Side-chain substitutions in a nanobody against a bacterial helix-turn-helix transcriptional regulator

The nanobody covered a largely helical surface of its target, a bacterial helix-turn-helix transcriptional regulator. There, two glutamates lay among valine and isoleucine side chains, next to a short loop.

Target sequence: MEKMNKEIREYDKDVQFEIGQRIQKMRLKNNMKSIELAVELGITKNQMSRIENGRANCTIPQLFIMSQIFDCSSDYLMFGRKDKQENTLSLAQREAILKLLERCI

Starting nanobody sequence: EVQLVESGGGLVKPGGSLRLSCAASGFTLSDNRNFWFRQAPGKEREFVSAILPSGKTFYADSVKGRFTISRDNAKNSLYLQMNSLRAEDTAVYYCVTSLLPSGGMKRYWGQGTLVTVSS

Every structure and binding outcome here was computed rather than measured. Residues were numbered sequentially along each chain, without an antibody numbering scheme. Each design was made from, and compared with, the best so far, called the reference.

It was R33K with F58M that was evaluated first, and the resulting binder was predicted to be far looser than the start. Arg33 in CDR1 had formed a salt bridge with target Glu40, while Phe58 in CDR2 had rested against target Val39 and Gly42. The variant could not be placed reliably, although lysine kept the charge, and neither substitution could be blamed alone.

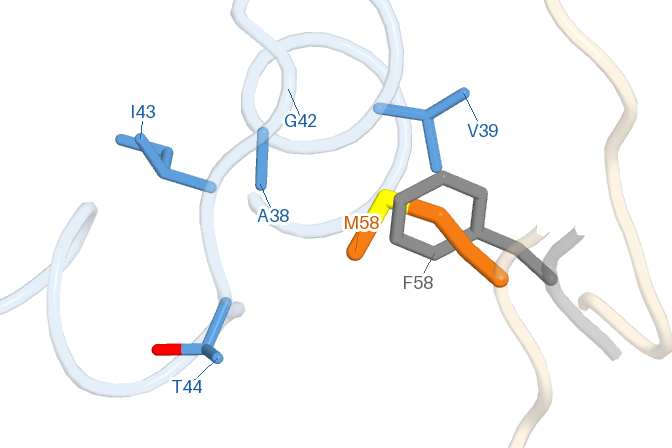
F58M beside target Val39 and Gly42, with the old side chain gray, the new one orange and target residues blue. Throughout, dashed lines are the polar contacts of just the one model drawn; the discussion ignores those that don't recur across predictions.

The R107N variant was assessed, and the predicted effect was severely detrimental. Arg107 in CDR3 had formed a salt bridge with target Glu36. Asparagine is shorter and uncharged, so losing that pairing was the likely cause, though no dependable complex emerged to confirm it.

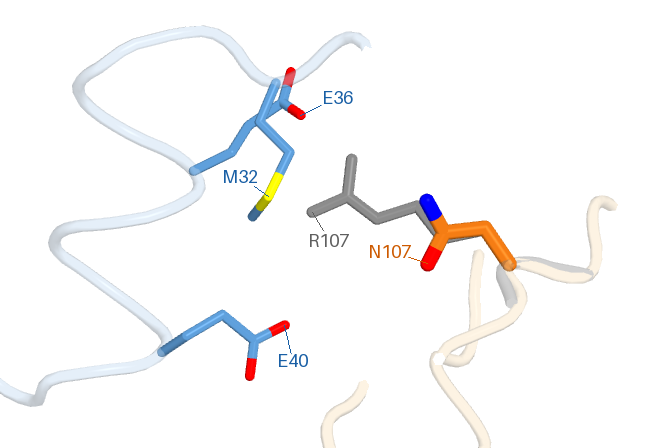
R107N, overlaid on the reference pose, near target Glu36 and Glu40.

Once F35L was in place, the binder was expected to hold the target about as before. Phe35 in CDR1 had leaned on target Val39, which leucine only grazed. The ring therefore seemed dispensable in this setting, but the reference kept it.

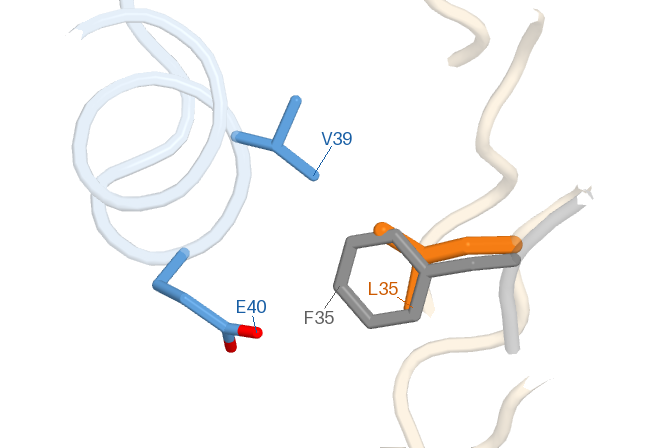
F35L beside target Val39 and Glu40.

It was G104T that came next, and the result was a looser predicted binder. Gly104 in CDR3 had only brushed target Gln68, Ile69 and Asp71, and the variant's placement was uncertain. A branched side chain may have restricted a loop shape that glycine allowed.

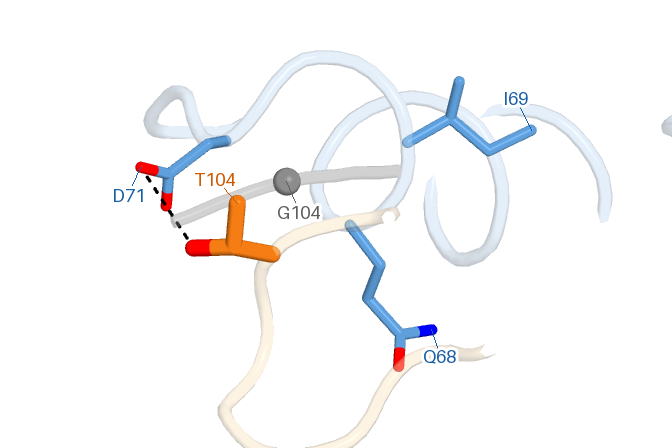
G104T near target Gln68, Ile69 and Asp71.

For R33S with A50I, the computed verdict was strongly unfavorable, and no clear binding mode emerged. Serine could not reproduce the salt bridge to target Glu40, and isoleucine may have been too large where Ala50 of CDR2 met target Val39. Either could have been responsible.

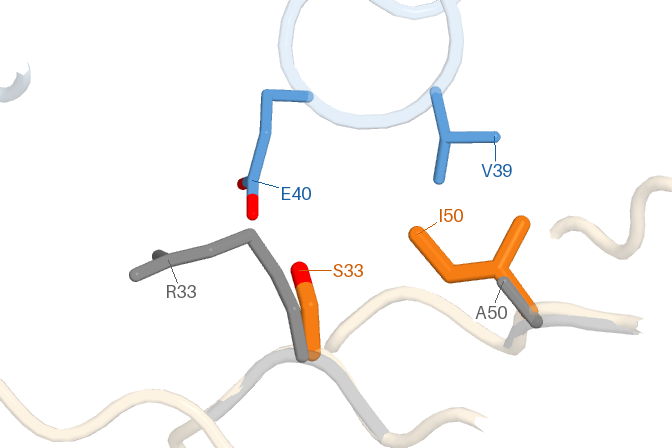
A50I and R33S, overlaid on the reference pose, beside target Val39 and Glu40.

Once S98Y and R107N were introduced, predicted binding became far weaker, with no trustworthy placement. Ser98 in CDR3 had hydrogen-bonded to target Glu40, and Arg107 had paired with target Glu36. Since R107N was already very damaging alone, the tyrosine could not be judged.

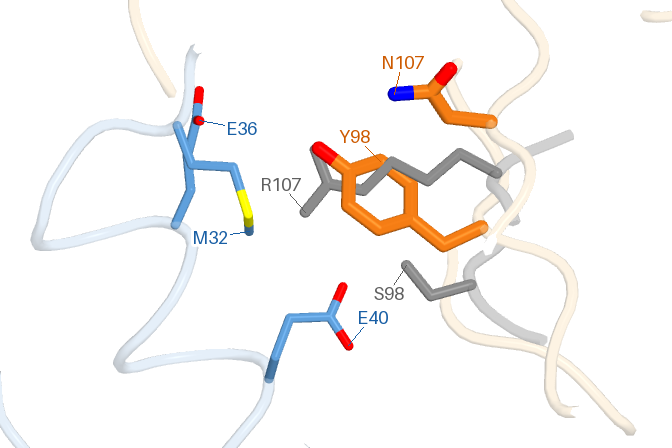
S98Y and R107N near target Glu36 and Glu40.

It was L52V with L100F that was tested next, and the binder was predicted to be tighter. In CDR2, Val52 settled against target Val39, which leucine had scarcely reached. In CDR3, Phe100 kept leucine's contact with target Ile69 and extended to Gln68. Elsewhere, binder Phe35 gained contact with target Glu40, and binder Phe58 with target Ile43.

The added packing apparently outweighed several losses: framework Glu44 gave up its salt bridge to target Lys33, and CDR3 Met105 lost its contact with target Met32 and its backbone hydrogen bond to Ile69. Both substitutions entered the reference, their separate contributions unknown.

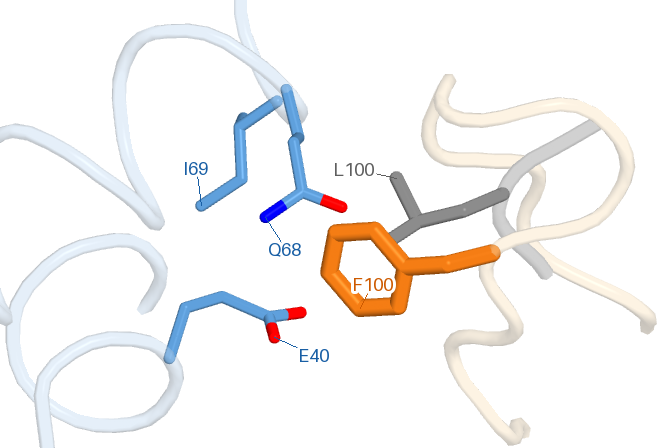
L100F near target Gln68 and Ile69.

The R33I variant was assessed, and the prediction was sharply unfavorable. Arg33 had lain against target Val39 and Glu40, holding the latter by both a salt bridge and a hydrogen bond to its backbone. An isoleucine side chain can supply neither bond, which probably explained why no convincing complex was found.

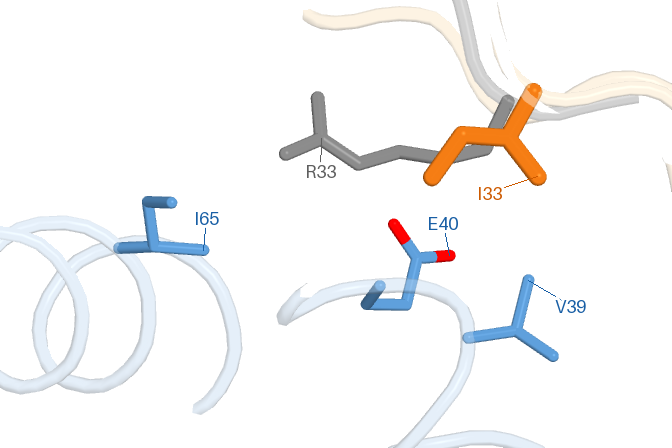
R33I beside target Val39 and Glu40.

Once F58Y was made, the binder was expected to grip more tightly. Phe58 had touched target Ile35, Val39, Gly42 and Ile43. Tyr58 lay against target Ala38, Val39 and Ile43 and hydrogen-bonded to the Ile43 backbone. Its hydroxyl plausibly anchored the ring to the target's loop, and this design became the reference.

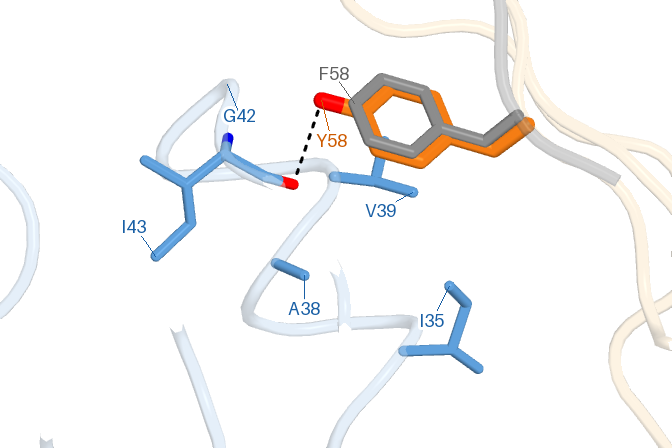
F58Y among target Ala38, Val39 and Ile43.

It was A50F that was examined next, giving a far looser predicted binder with no reliable pose. The methyl group of Ala50 had sat directly against target Val39. As suspected with isoleucine, there was probably too little room for more.

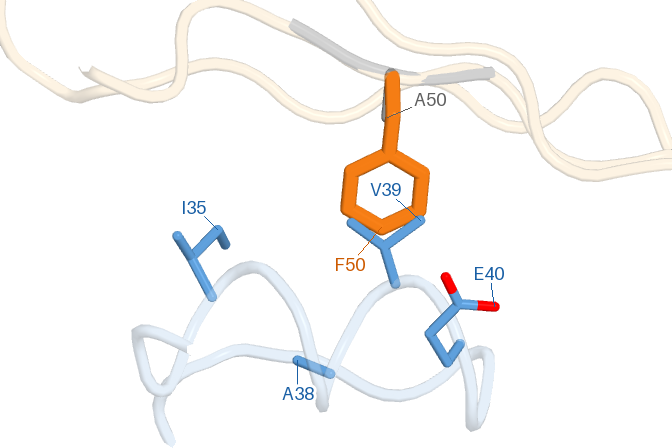
A50F, overlaid on the reference pose, near target Ile35, Ala38 and Val39.

For S98N with M105L, the computed verdict was heavily detrimental. Asn98 still hydrogen-bonded to target Glu40, while Leu105 kept methionine's contact with target Ile69 but not Glu40. Binder Val52 and Tyr58 lost their packing with target Val39 and Ala38, respectively, and binder Arg107 lost a salt bridge to target Glu40. Together, the substitutions seemed to unsettle the wider interface.

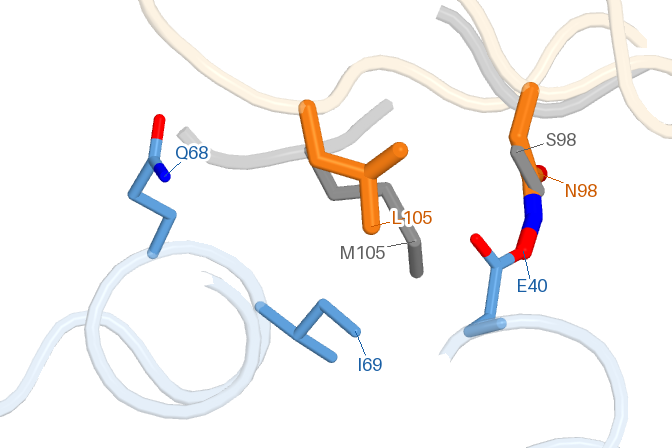
M105L and S98N near target Glu40, Gln68 and Ile69.

Once M105Y was introduced, modelled binding tightened. Like methionine, Tyr105 spanned target Glu40 and Ile69, but it added a hydrogen bond to Glu40, and binder Phe100 now reached target Ile65. A ring tipped with a hydroxyl appeared to suit this junction of nonpolar and charged surface. The substitution was carried into the reference.

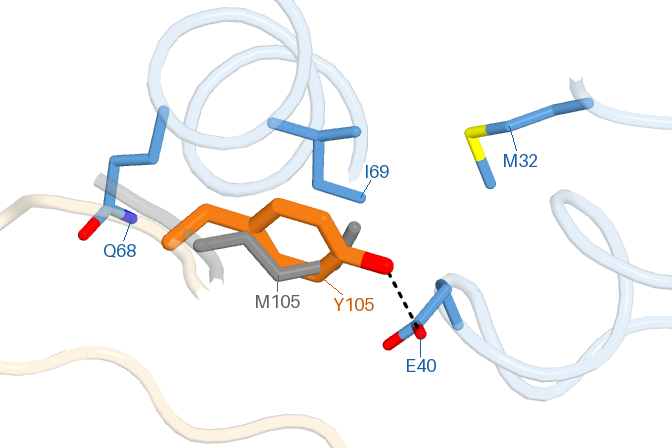
M105Y beside target Glu40 and Ile69.

It was K56S with S98M that was evaluated next, and the binder was predicted to be far looser, its position unresolved. Lys56 in CDR2 had only skimmed target Gly42, Ile43 and Thr44, whereas Ser98 had hydrogen-bonded to target Glu40. Losing that bond was a plausible cause, but the substitutions were not separated.

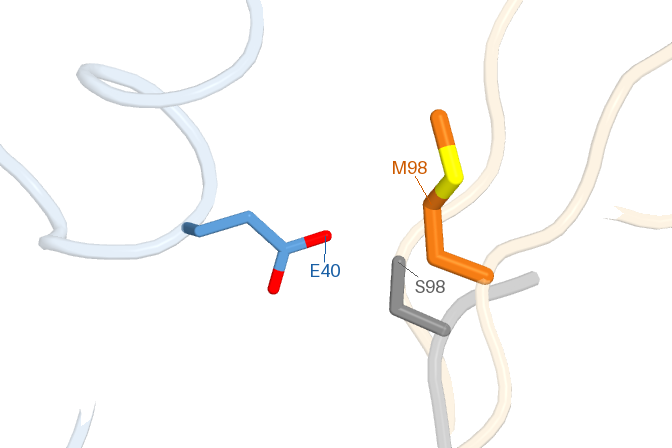
S98M beside target Glu40.

The Y105T variant was assessed, and the predicted cost was large. Threonine made only glancing contact with target Glu40, Gln68 and Ile69, and tyrosine's hydrogen bond vanished. Binder Arg33 also lost its bond to the target backbone, and binder Val52 and Phe100 lost packing. A hydroxyl without tyrosine's reach seemed insufficient.

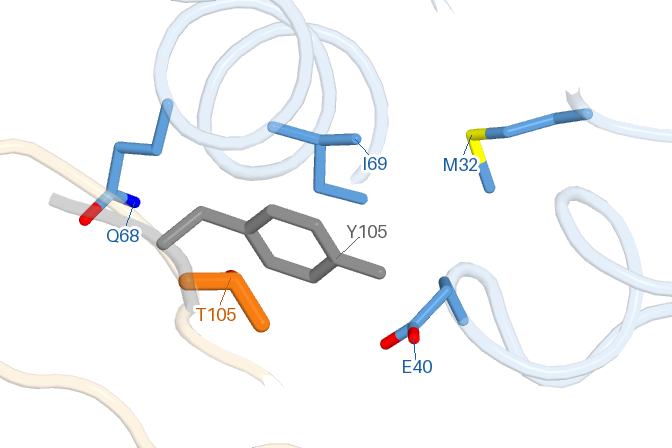
Y105T near target Glu40, Gln68 and Ile69.

Once V52L and Y105M restored two starting residues, the binder was expected to hold more loosely. Leu52 still met target Val39, but Met105 retained only target Ile69, leaving Glu40. Binder Arg33 and Phe100 lost contact with target Val39 and Ile65, respectively. This agreed with the earlier gain from Tyr105 but left the value of Val52 open.

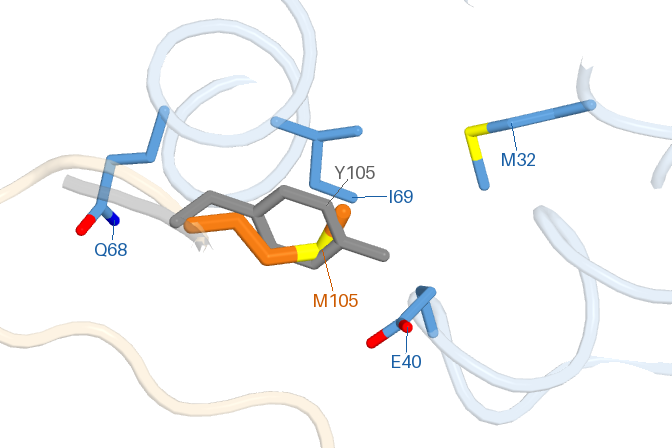
Y105M beside target Glu40 and Ile69.

It was R33L with K56Y that was examined, and predicted binding was far weaker. Leu33 preserved packing against target Val39 and Glu40 but neither of arginine's polar bonds, and Tyr56 found no lasting contact. Binder Phe35 lost target Glu40, and binder Val52 lost target Val39. Although two positions changed, the result echoed R33I in suggesting that packing could not replace arginine.

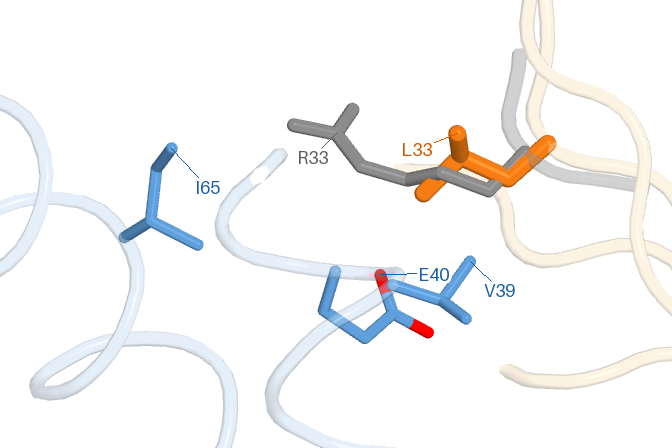
R33L beside target Val39 and Glu40.

The best design carried L52V, F58Y, L100F and M105Y. Its interface was modelled with confidence, and it was predicted to bind far better than the start.

Final nanobody sequence: EVQLVESGGGLVKPGGSLRLSCAASGFTLSDNRNFWFRQAPGKEREFVSAIVPSGKTYYADSVKGRFTISRDNAKNSLYLQMNSLRAEDTAVYYCVTSLFPSGGYKRYWGQGTLVTVSS

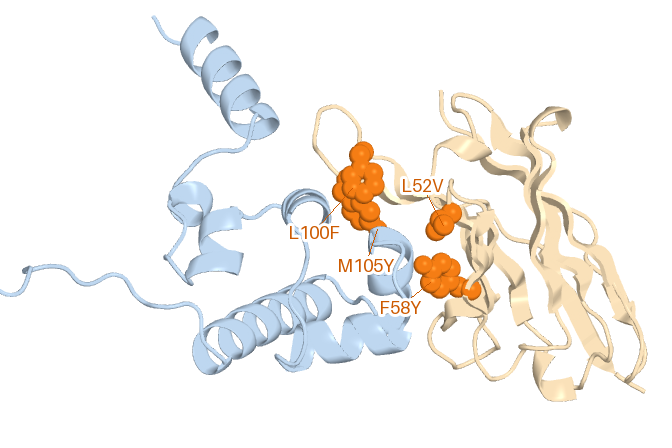
The final complex, with the target pale blue, the binder pale orange and side chains differing from the start as orange spheres.

The predictions favored a binder that supplied polar partners to the target's glutamates: Arg33, Ser98 and Tyr105 around target Glu40, and Arg107 opposite target Glu36. They also favored close nonpolar cover, with binder Phe35, Phe47, Ala50 and Val52 around target Val39, and binder Phe100 across target Ile65 and Ile69. Tyrosine was preferred at binder positions 58 and 105, where it could both pack and hydrogen-bond, and leucine was tolerated at 35. The changes to avoid in the binder were removing either arginine, adding bulk at 50, putting threonine in place of Gly104 and shortening Tyr105.